The starting design was an antibody Fv for which no settled position on the target could be predicted. That target was a bacterial HTH crp-type domain-containing protein, or possibly a single domain of it. All structures and outcomes described here were computed, and none was measured in an experiment.

Target sequence: MIQLIEQVTFQKLDQRLAAILLRRGPALHTTHQQLADELGSVREVISRLLNDFKEQGAVAVERGKIFVLKETILQQIAQTEGDFSH

Starting design: VH: EVQLVESGGGLVQPGGSLRLSCVASGLTISKSPMSWVRQAPGKGLEWVSAIQALEGYTYYSDSVKGRFTISRDSSMNTLYLQMDSLRVEDTAVYFCARLVFKSSPSLPFRVPFFAYWGQGTLVTVSS VL: QSVVTQPPSVSAAPGQKVTISCSGGSFKLDFRGVSWYQQLPGTAPKLLIYDFSQRPSGIPDRFSGSKSGTSATLDITGLQTGDEADYYCGTFGSYITKGVFGGGTKLTVL

Folding the sequences together gives this model.
């Protein structure tokens, strides 16, 4: 419980959105507003992130539905290591 | 220290092909997102292509899509750019670059940038 | 022709300050972050600044960056003749796949 709360607090929104899609995929029946509410964001930001994932080939977006097309792209986005390390 | 060393540039006629290489040290090519960026003589920088870490999904600018192929060889720690159907406007110095992502203190996203660059290799496409 | 716009040139005397602007047009620079690169004559670009204002280790603090509305700026103070170079801002149109650079700014130290 404590580790999950700390993880959510430190992860960025793109990472958290990718993780939700992986956990709930491959077909999500949800709106962008519902995802924004879950993630503590606004619909416009979520819509923009989903478009970025779509342009990378990771998802397809339809009204009220999101399909995971390439889990490995989402996994790379979700990983906590993406920082300059050396 | 990170070093990126490009090679394989040269003079080629329009319609010809070249393969560029970028040998890396101080980083593991397959664990890093990598990119090619070019600079025509007297002009600015232009992004050409990128390859993601691990699974290696590839992306191309519209100007080279269908003609260029980015790839890598993990055993040689080398990034490649196969350039086919070359045109005069492909004349440029081609740089190999490593992409890095950093958490932003002010944005809700991680931000990417070109953290490390090679010295470049010149490609001249001319009749 | 770049959708990211920089002045083509700036100049100042040694010891003075210059400011180079970077404007994104249809790219919302305040959404994807801006990086700055120095290209000394005959050399490869080198990272100066990332995420508008973050300075990598080894870059002197007389190089600083900031965000201004939907634009970014690079300030160089205490100009030295060794600062003569081309300076590029960069961003991404999509997360990792559509790198975009400004047209570049030539700095002359008089």
């Amino acid at each position: 419980m404590i580790q999950l709360i700390e993880q959510v607090t430190f992860q960025k929104l793109d990472q958290r959105l990718a993780a939700i899609l992986l956990r709930r995929g491959p077909a999500l029946h949800t709106t962008h507003q519902q995802l924004a509410d879950e993630l503590g964001s606004v619909r416009e930001v979520i819509s923009r992130l989903l478009n970025d994932f779509k342009e990378q080939g990771a998802v397809a977006v339809e009204r009220g539905k999101i399909f995971v097309l390439k889990e490995t792209i989402l996994q790379q986005i979700a990983q906590t290591e993406g920082d300059f390390s050396h | 220290e990170v070093q990126l060393v490009e090679s394989g540039g040269g003079l080629v006629q329009p319609g010809g092909s070249l393969r560029l290489s970028c040998v890396a040290s101080g980083l593991t090519i397959s664990k890093s997102p990598m990119s090619w960026v070019r600079q025509a003589p007297g002009k600015g920088l232009e992004w050409v292509s990128a390859i993601q870490a691990l699974e290696g999904y590839t992306y191309y600018s519209d100007s080279v899509k269908g003609r260029f192929t980015i790839s890598r060889d993990s055993s040689m720690n080398t990034l490649y750019l196969q350039m086919d159907s070359l045109r005069v406007e492909d004349t440029a110095v081609y740089f190999c670059a490593r992409l890095v992502f950093k958490s932003s203190p002010s944005l809700p996203f991680r931000v990417p940038f070109f953290a490390y660059w090679g010295q470049g290799t010149l490609v001249t496409v001319s009749s | 022709q770049s959708v990211v716009t920089q002045p083509p040139s700036v100049s100042a005397a040694p010891g003075q300050k210059v400011t180079i602007s970077c404007s994104g047009g249809s790219f919302k620079l305040d959404f994807r972050g801006v990086s700055w690169y120095q290209q000394l004559p005959g050399t490869a670009p080198k990272l100066l600044i990332y995420d508008f204002s973050q300075r990598p280790s080894g870059i002197p603090d007389r190089f600083s960056g900031s965000k201004s509305g939907t634009s970014a700026t690079l300030d160089i103070t205490g100009l030295q003749t060794g600062d003569e170079a081309d300076y590029y801002c960069g961003t991404f149109g999509s997360y990792i796949t559509k790198g975009v650079f400004g047209g570049g700014t030539k700095l002359t130290v008089l």

HC and LC denote the antibody's heavy and light chains, each numbered sequentially from its first residue. Every variant was compared with its parent, the best design up to that point.

## Variant 1: LC F31Q and Y95R

Combining LC F31Q in CDR-L1 with LC Y95R in CDR-L3 weakened predicted binding. Two aromatic side chains gave way to flexible, polar ones, but neither design docked reliably enough to tie the loss to particular contacts. The starting design remained the parent.

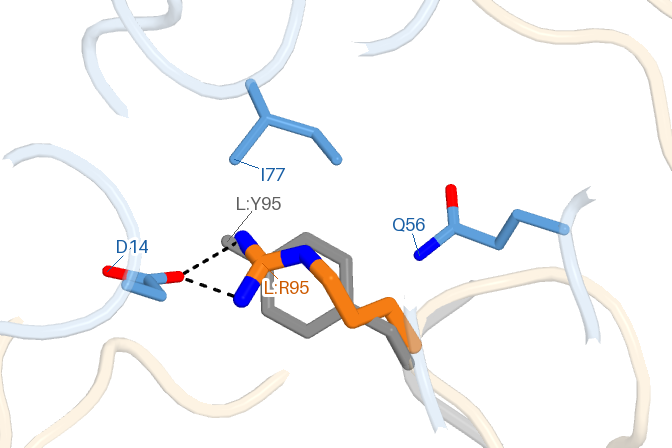
LC Y95R is shown with target D14, Q56 and I77, with the old side chain in gray, the new one in orange and target residues in blue. Only one of the repeated predictions is pictured each time, with dashes for its possible hydrogen bonds; the discussion ignores those that don't recur across predictions.

## Variant 2: HC Y57M and LC T97F

HC Y57M in CDR-H2 and LC T97F in CDR-L3 together lowered predicted affinity. One loop lost an aromatic ring and the other gained one. The binding mode stayed uncertain, leaving the result unexplained, and neither substitution was kept.

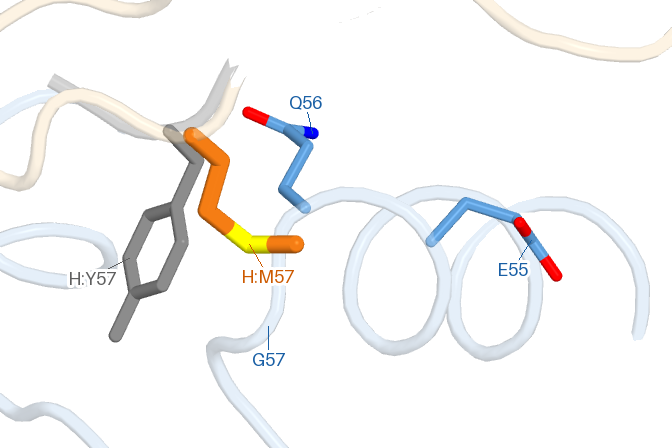
HC Y57M appears with target E55, Q56 and G57, with the parent overlaid on the new pose.

## Variant 3: HC S103L and LC R32Y

The pairing of HC S103L in CDR-H3 with LC R32Y in CDR-L1 was expected to hurt binding. It added hydrophobic surface and removed a positive charge without producing a well-defined complex, and it was set aside.

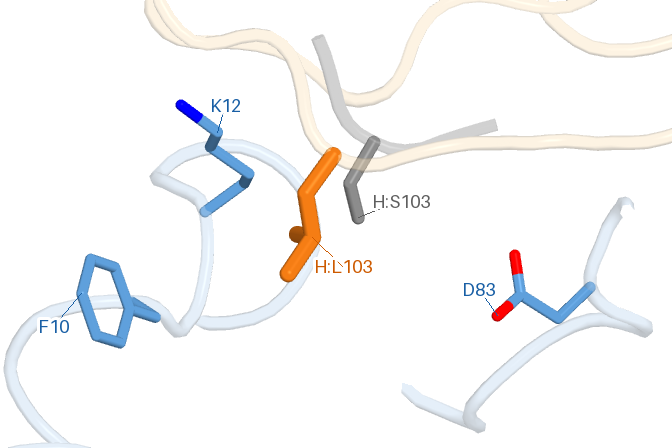
HC S103L is drawn with target F10, K12 and D83.

## Variant 4: HC R110K

HC R110K in CDR-H3 brought a predicted loss. Lysine preserved the charge but lacked the flat guanidinium group, which can donate hydrogen bonds in several directions. Charge alone therefore seemed insufficient, although no dependable structure was available to support that reading.

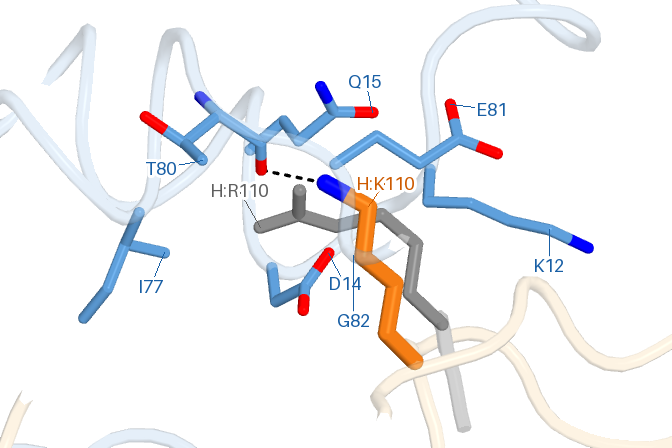
HC R110K is shown among target K12, D14, Q15, I77 and T80 to G82.

## Variant 5: HC R110P

With HC R110P, predicted binding was weaker. Proline removed both the charge and the backbone NH while restricting the loop's shape. Because the antibody's placement was still unresolved, these effects could not be separated, and the arginine stayed.

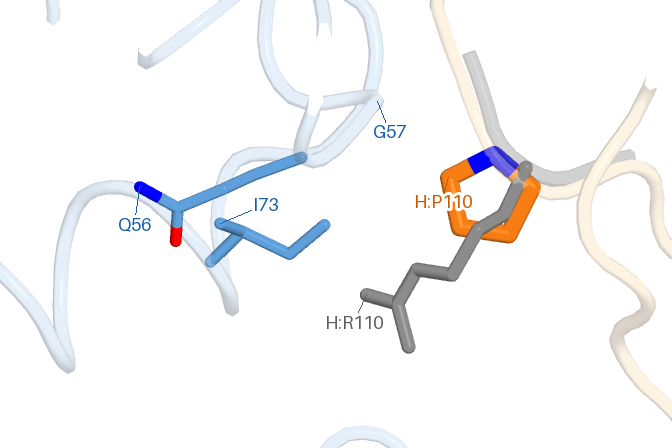
HC R110P appears with target Q56, G57 and I73, with the parent superimposed on the new pose.

## Variant 6: HC Y57R and P108M

HC Y57R in CDR-H2 and HC P108M in CDR-H3 produced a large predicted gain, and a defined interface emerged. HC R57 hydrogen-bonded to the backbone of target E55 and lay against target Q56. HC M108 formed a backbone-to-backbone hydrogen bond with target L13.

Both changes made chemical sense. Arginine is a long-reaching donor suited to an exposed carbonyl, while replacing proline frees a backbone NH and lets a loop adopt new shapes. This comparison could not divide the credit between them, and both were carried forward in the new parent.

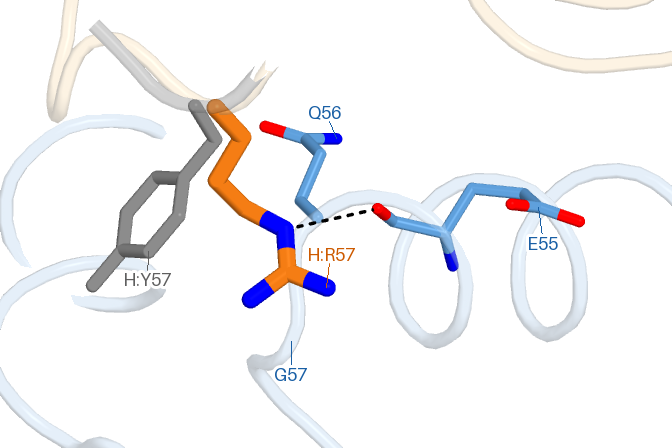
HC Y57R is drawn with target E55, Q56 and G57, with the parent overlaid on the new pose.

## Variant 7: HC M108D

HC M108D raised predicted affinity. Aspartate retained the main-chain bond to target L13 and added a salt bridge to target R16, which methionine could not provide. Nearby, HC S104 and L107 gained backbone hydrogen bonds to target K12, and HC R110 gained one to target D14 while losing its bond to the backbone of target G82.

The new charge pair plausibly helped seat CDR-H3 along this stretch of the target. This variant, carrying HC R57 and D108, became the parent.

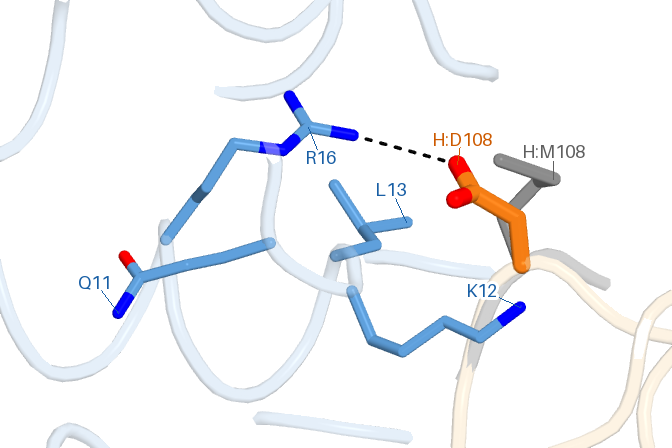
HC M108D is shown with target Q11, K12, L13 and R16.

## Variant 8: HC R110L

HC R110L made predicted binding much weaker. In the parent, the arginine rested against target K12, D14 and Q15, formed a salt bridge with D14, and hydrogen-bonded to the backbones of target I77 and T80. Leucine kept only a backbone hydrogen bond to target D14.

A short, nonpolar side chain apparently could not replace a group that bridged two segments of the target. A new contact between HC R57 and target G57 did not make up the difference.

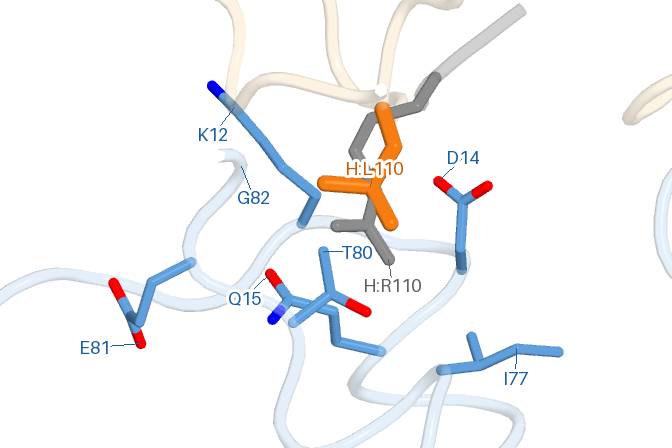
HC R110L appears among target K12, D14, Q15, I77 and T80 to G82.

## Variant 9: HC R57Y

HC R57Y, which restored the starting tyrosine, caused a large predicted loss. The antibody shifted, and residue 57 left target E55 and Q56 to lie against target K70 and I73 and hydrogen-bond to T72. Its CDR-H2 neighbors gained contacts with target T72 and Q76, but HC E55 lost its salt bridge to target K70, and HC Y59 lost its bond to the backbone of target E55.

Tyrosine thus found partners, but in a seemingly poorer arrangement. This reversal showed that the arginine mattered to the prediction even with HC D108 present.

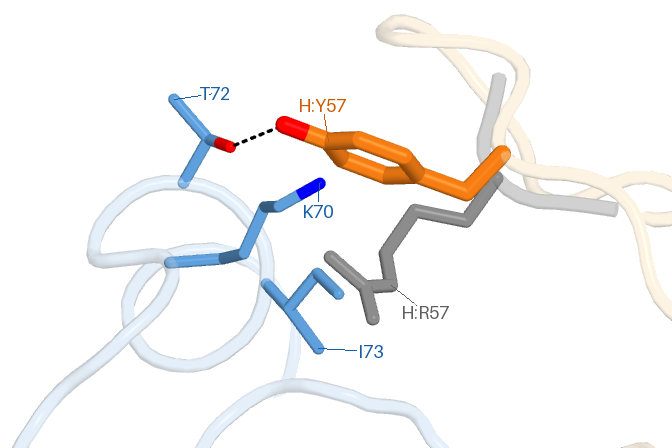
HC R57Y is drawn with target K70, T72 and I73, with the parent superimposed on the new pose.

## Variant 10: HC A53P and D108L

HC A53P in CDR-H2, together with HC D108L, sharply lowered predicted affinity. Leucine kept the backbone bond to target L13 and added nonpolar contact there, but gave up the salt bridge to target R16. The proline only grazed target Q76, where alanine had made no lasting contact. Losing the charge pair was a likely cost, although proline may also have strained CDR-H2.

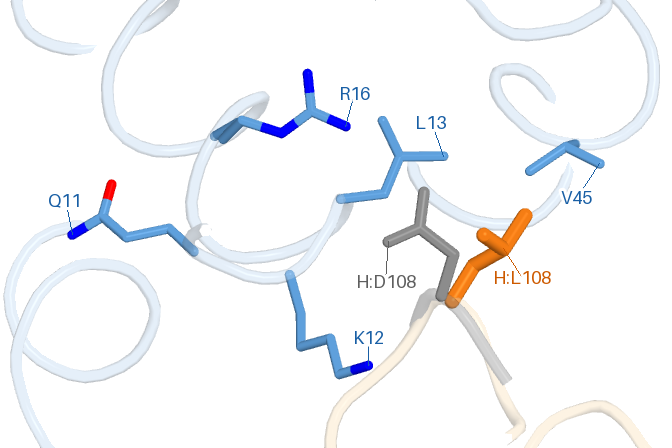
HC D108L is shown with target Q11, K12, L13, R16 and V45.

## Variant 11: HC F109D

HC F109D in CDR-H3 was expected to hurt binding severely. The phenylalanine had nestled against target D14, V45 and L49, and without it the complex could no longer be placed reliably. Aspartate probably suited neither the two aliphatic side chains nor the like charge of target D14. The same residue that was favored at HC 108 was thus disfavored one position along.

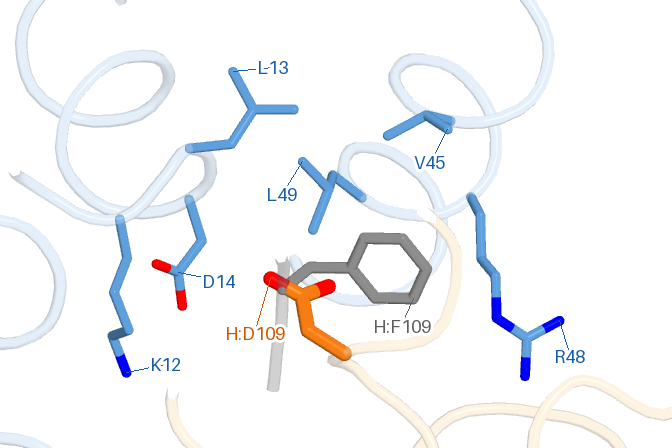
HC F109D appears with target K12, L13, D14, V45, R48 and L49.

## Variant 12: HC S32L and L107I

With HC S32L in CDR-H1 and HC L107I in CDR-H3, predicted binding was far weaker. HC L32 reached target F84, whereas serine had had no consistent partner. However, HC I107 lost the backbone bond to target K12, and HC R110 lost its close packing with target K12 and D14 and its backbone bond to D14. Isoleucine branches nearer the main chain than leucine and may have distorted the loop, though its effect was not isolated.

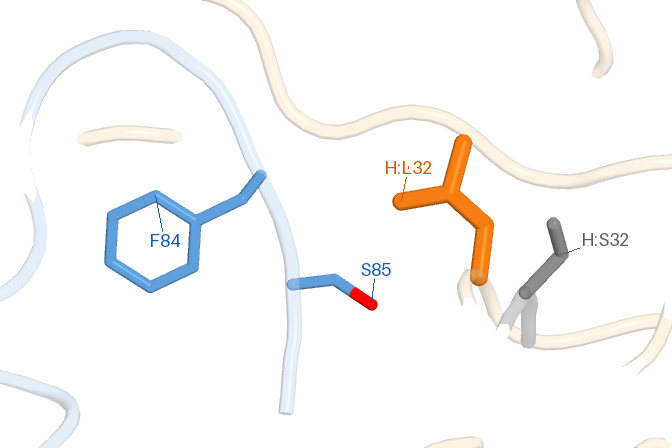
HC S32L is drawn with target F84 and S85.

## Variant 13: HC Q52R and LC R32Y

HC Q52R in CDR-H2 and LC R32Y gave a predicted loss. Where glutamine had only brushed target Q56, HC R52 hydrogen-bonded to target Q56 and Q76 and leaned on I73. LC Y32 exchanged contact with target R48 for a hydrogen bond to target D52.

Meanwhile, the salt bridges from HC E55 to target K70 and from HC D108 to target R16 disappeared. The local gains seemed to be outweighed by these losses elsewhere.

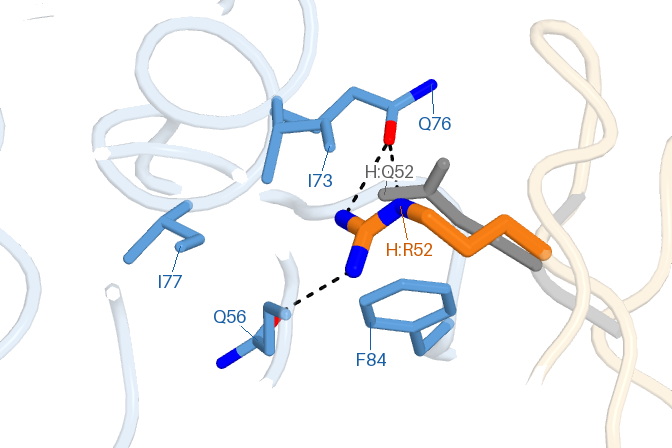
HC Q52R is shown with target Q56, I73, Q76, I77 and F84, with the parent overlaid on the new pose.

## Variant 14: HC L54F and R57Q

Changing CDR-H2 with both HC L54F and HC R57Q left predicted affinity much lower. In the parent, the leucine had touched target Q76 and the arginine had engaged target E55 and Q56, but the variant had no clear binding mode. The shorter, neutral glutamine may have failed to replace the arginine, or the phenyl ring may have crowded the interface.

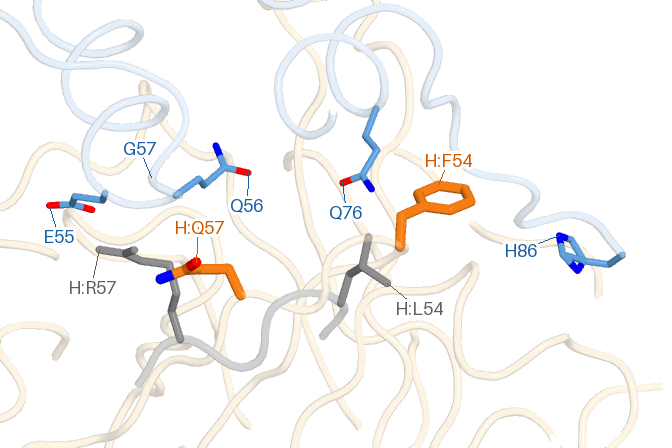
HC R57Q and L54F appear with target E55, Q56, G57, Q76 and H86.

## Variant 15: HC R57T and P105E

HC R57T, combined with HC P105E in CDR-H3, led to a large predicted loss. Threonine made only glancing contact with target Q56, K70 and I73 and lacked the bond to the backbone of target E55. Glutamate found no stable partner where proline had skimmed target K12, and the salt bridge from HC D108 to target R16 was lost as well. The result fitted a need for arginine's reach at HC 57, although either substitution could have contributed.

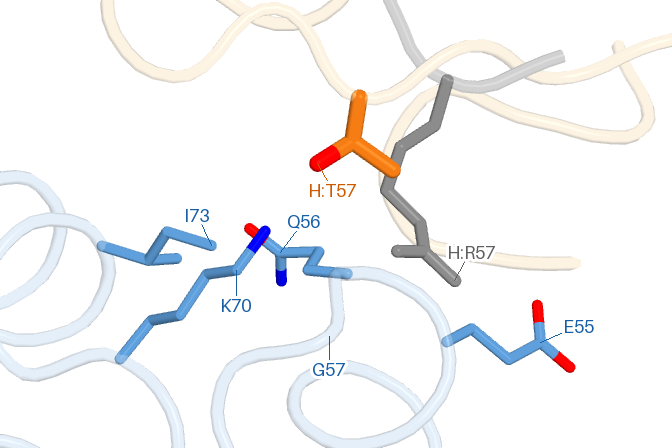
HC R57T is drawn with target E55, Q56, G57, K70 and I73.

## Variant 16: HC Q52R and R57Y

HC Q52R with HC R57Y weakened predicted binding. The antibody shifted, with the tyrosine against target K70 and I73 and the new arginine hydrogen-bonded to target Q56 and Q76. The bonds to the backbone of target E55 and the salt bridge to target K70 were lost.

The penalty was smaller than for HC R57Y alone, suggesting that arginine at HC 52 compensated in part, but not enough to displace the parent.

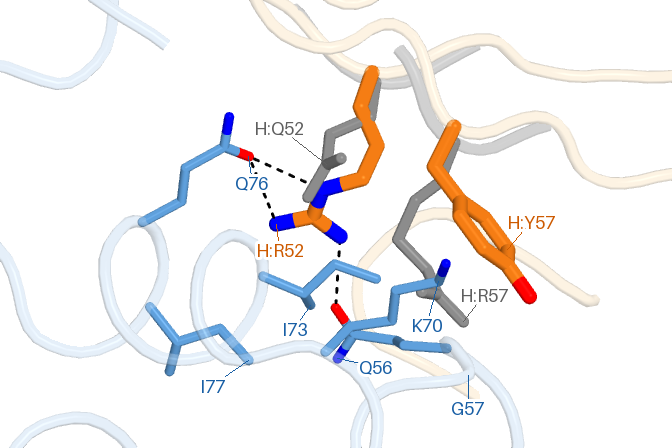
HC R57Y and Q52R are shown with target Q56, G57, K70, I73, Q76 and I77, with the parent superimposed on the new pose.

## Variant 17: HC L107M and R110Y

HC L107M and HC R110Y together were expected to hurt binding greatly. The parent residues had tied CDR-H3 to target K12, D14, I77 and T80, whereas the variant's placement was indeterminate. Tyrosine's inability to form a salt bridge with target D14 was a plausible cause, but a contribution from methionine could not be excluded.

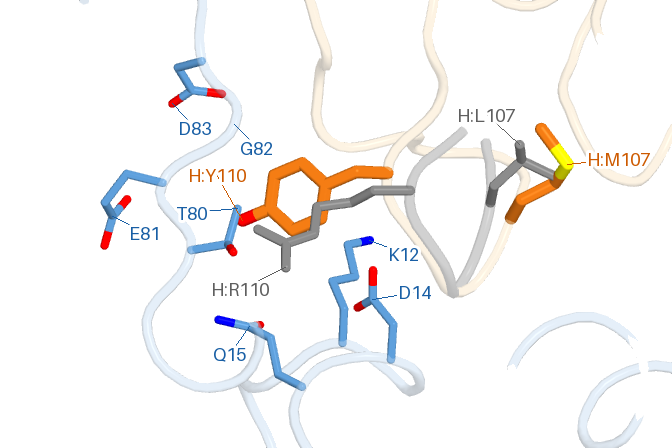
HC R110Y and L107M appear with target K12, D14, Q15 and T80 to D83.

## Variant 18: HC L107V and LC S94E

After HC L107V and LC S94E in CDR-L3, predicted affinity fell steeply, and no reliable complex remained. The leucine had made a backbone bond to target K12, and the serine had hydrogen-bonded to target N51. Valine, being β-branched like isoleucine, may have disturbed CDR-H3, while glutamate may have been repelled by target D52 and E55. The two explanations could not be distinguished.

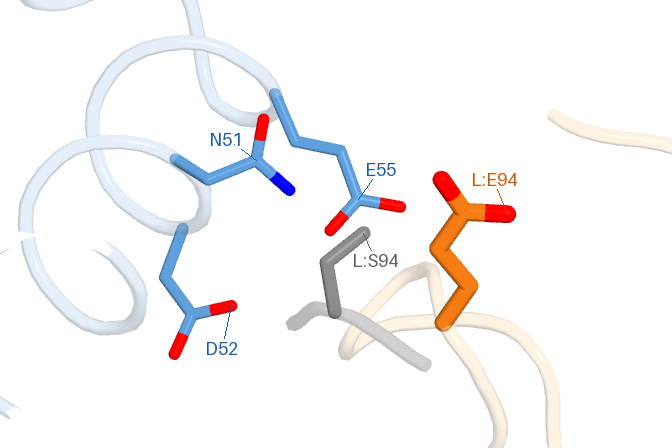
LC S94E is drawn with target N51, D52 and E55.

## The final design and the target's preferences

The best design was variant 7, which differed from the start by HC Y57R and HC P108D. Its predicted binding was far stronger than that of the starting design, although its interface was modelled with only moderate confidence.

Final design: VH: EVQLVESGGGLVQPGGSLRLSCVASGLTISKSPMSWVRQAPGKGLEWVSAIQALEGRTYYSDSVKGRFTISRDSSMNTLYLQMDSLRVEDTAVYFCARLVFKSSPSLDFRVPFFAYWGQGTLVTVSS VL: QSVVTQPPSVSAAPGQKVTISCSGGSFKLDFRGVSWYQQLPGTAPKLLIYDFSQRPSGIPDRFSGSKSGTSATLDITGLQTGDEADYYCGTFGSYITKGVFGGGTKLTVL

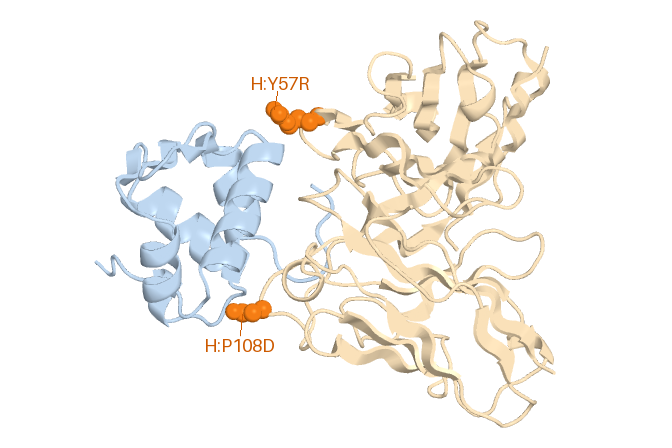
The whole final complex is shown with the target in pale blue, the antibody in pale orange and the side chains changed by HC Y57R and P108D as orange spheres.

The predictions favored a CDR-H3 whose backbone bonded to target K12, L13 and D14 and whose side chains matched three different neighborhoods. These were aspartate at HC 108 for target R16, a hydrophobic ring at HC 109 for target V45 and L49, and arginine at HC 110 to link target D14 with the backbone of I77 and T80. Even lysine fell short at that last position.

In CDR-H2, they favored arginine at HC 57, reaching the backbone of target E55 alongside HC Y59, with an acid at HC 55 facing target K70. The light chain completed the interface, with aromatic LC F31 and Y95 lying along the target's surface from E44 to Q56 and the small, polar LC S94 meeting target N51. Those LC positions were changed only in pairs of substitutions, so their individual requirements were less certain.

The predictions argued against replacing the arginine at HC 57 or 110, placing an acid at HC 109 and, more tentatively, introducing β-branching at HC 107. They also disfavored new contacts gained at the expense of existing salt bridges and backbone hydrogen bonds.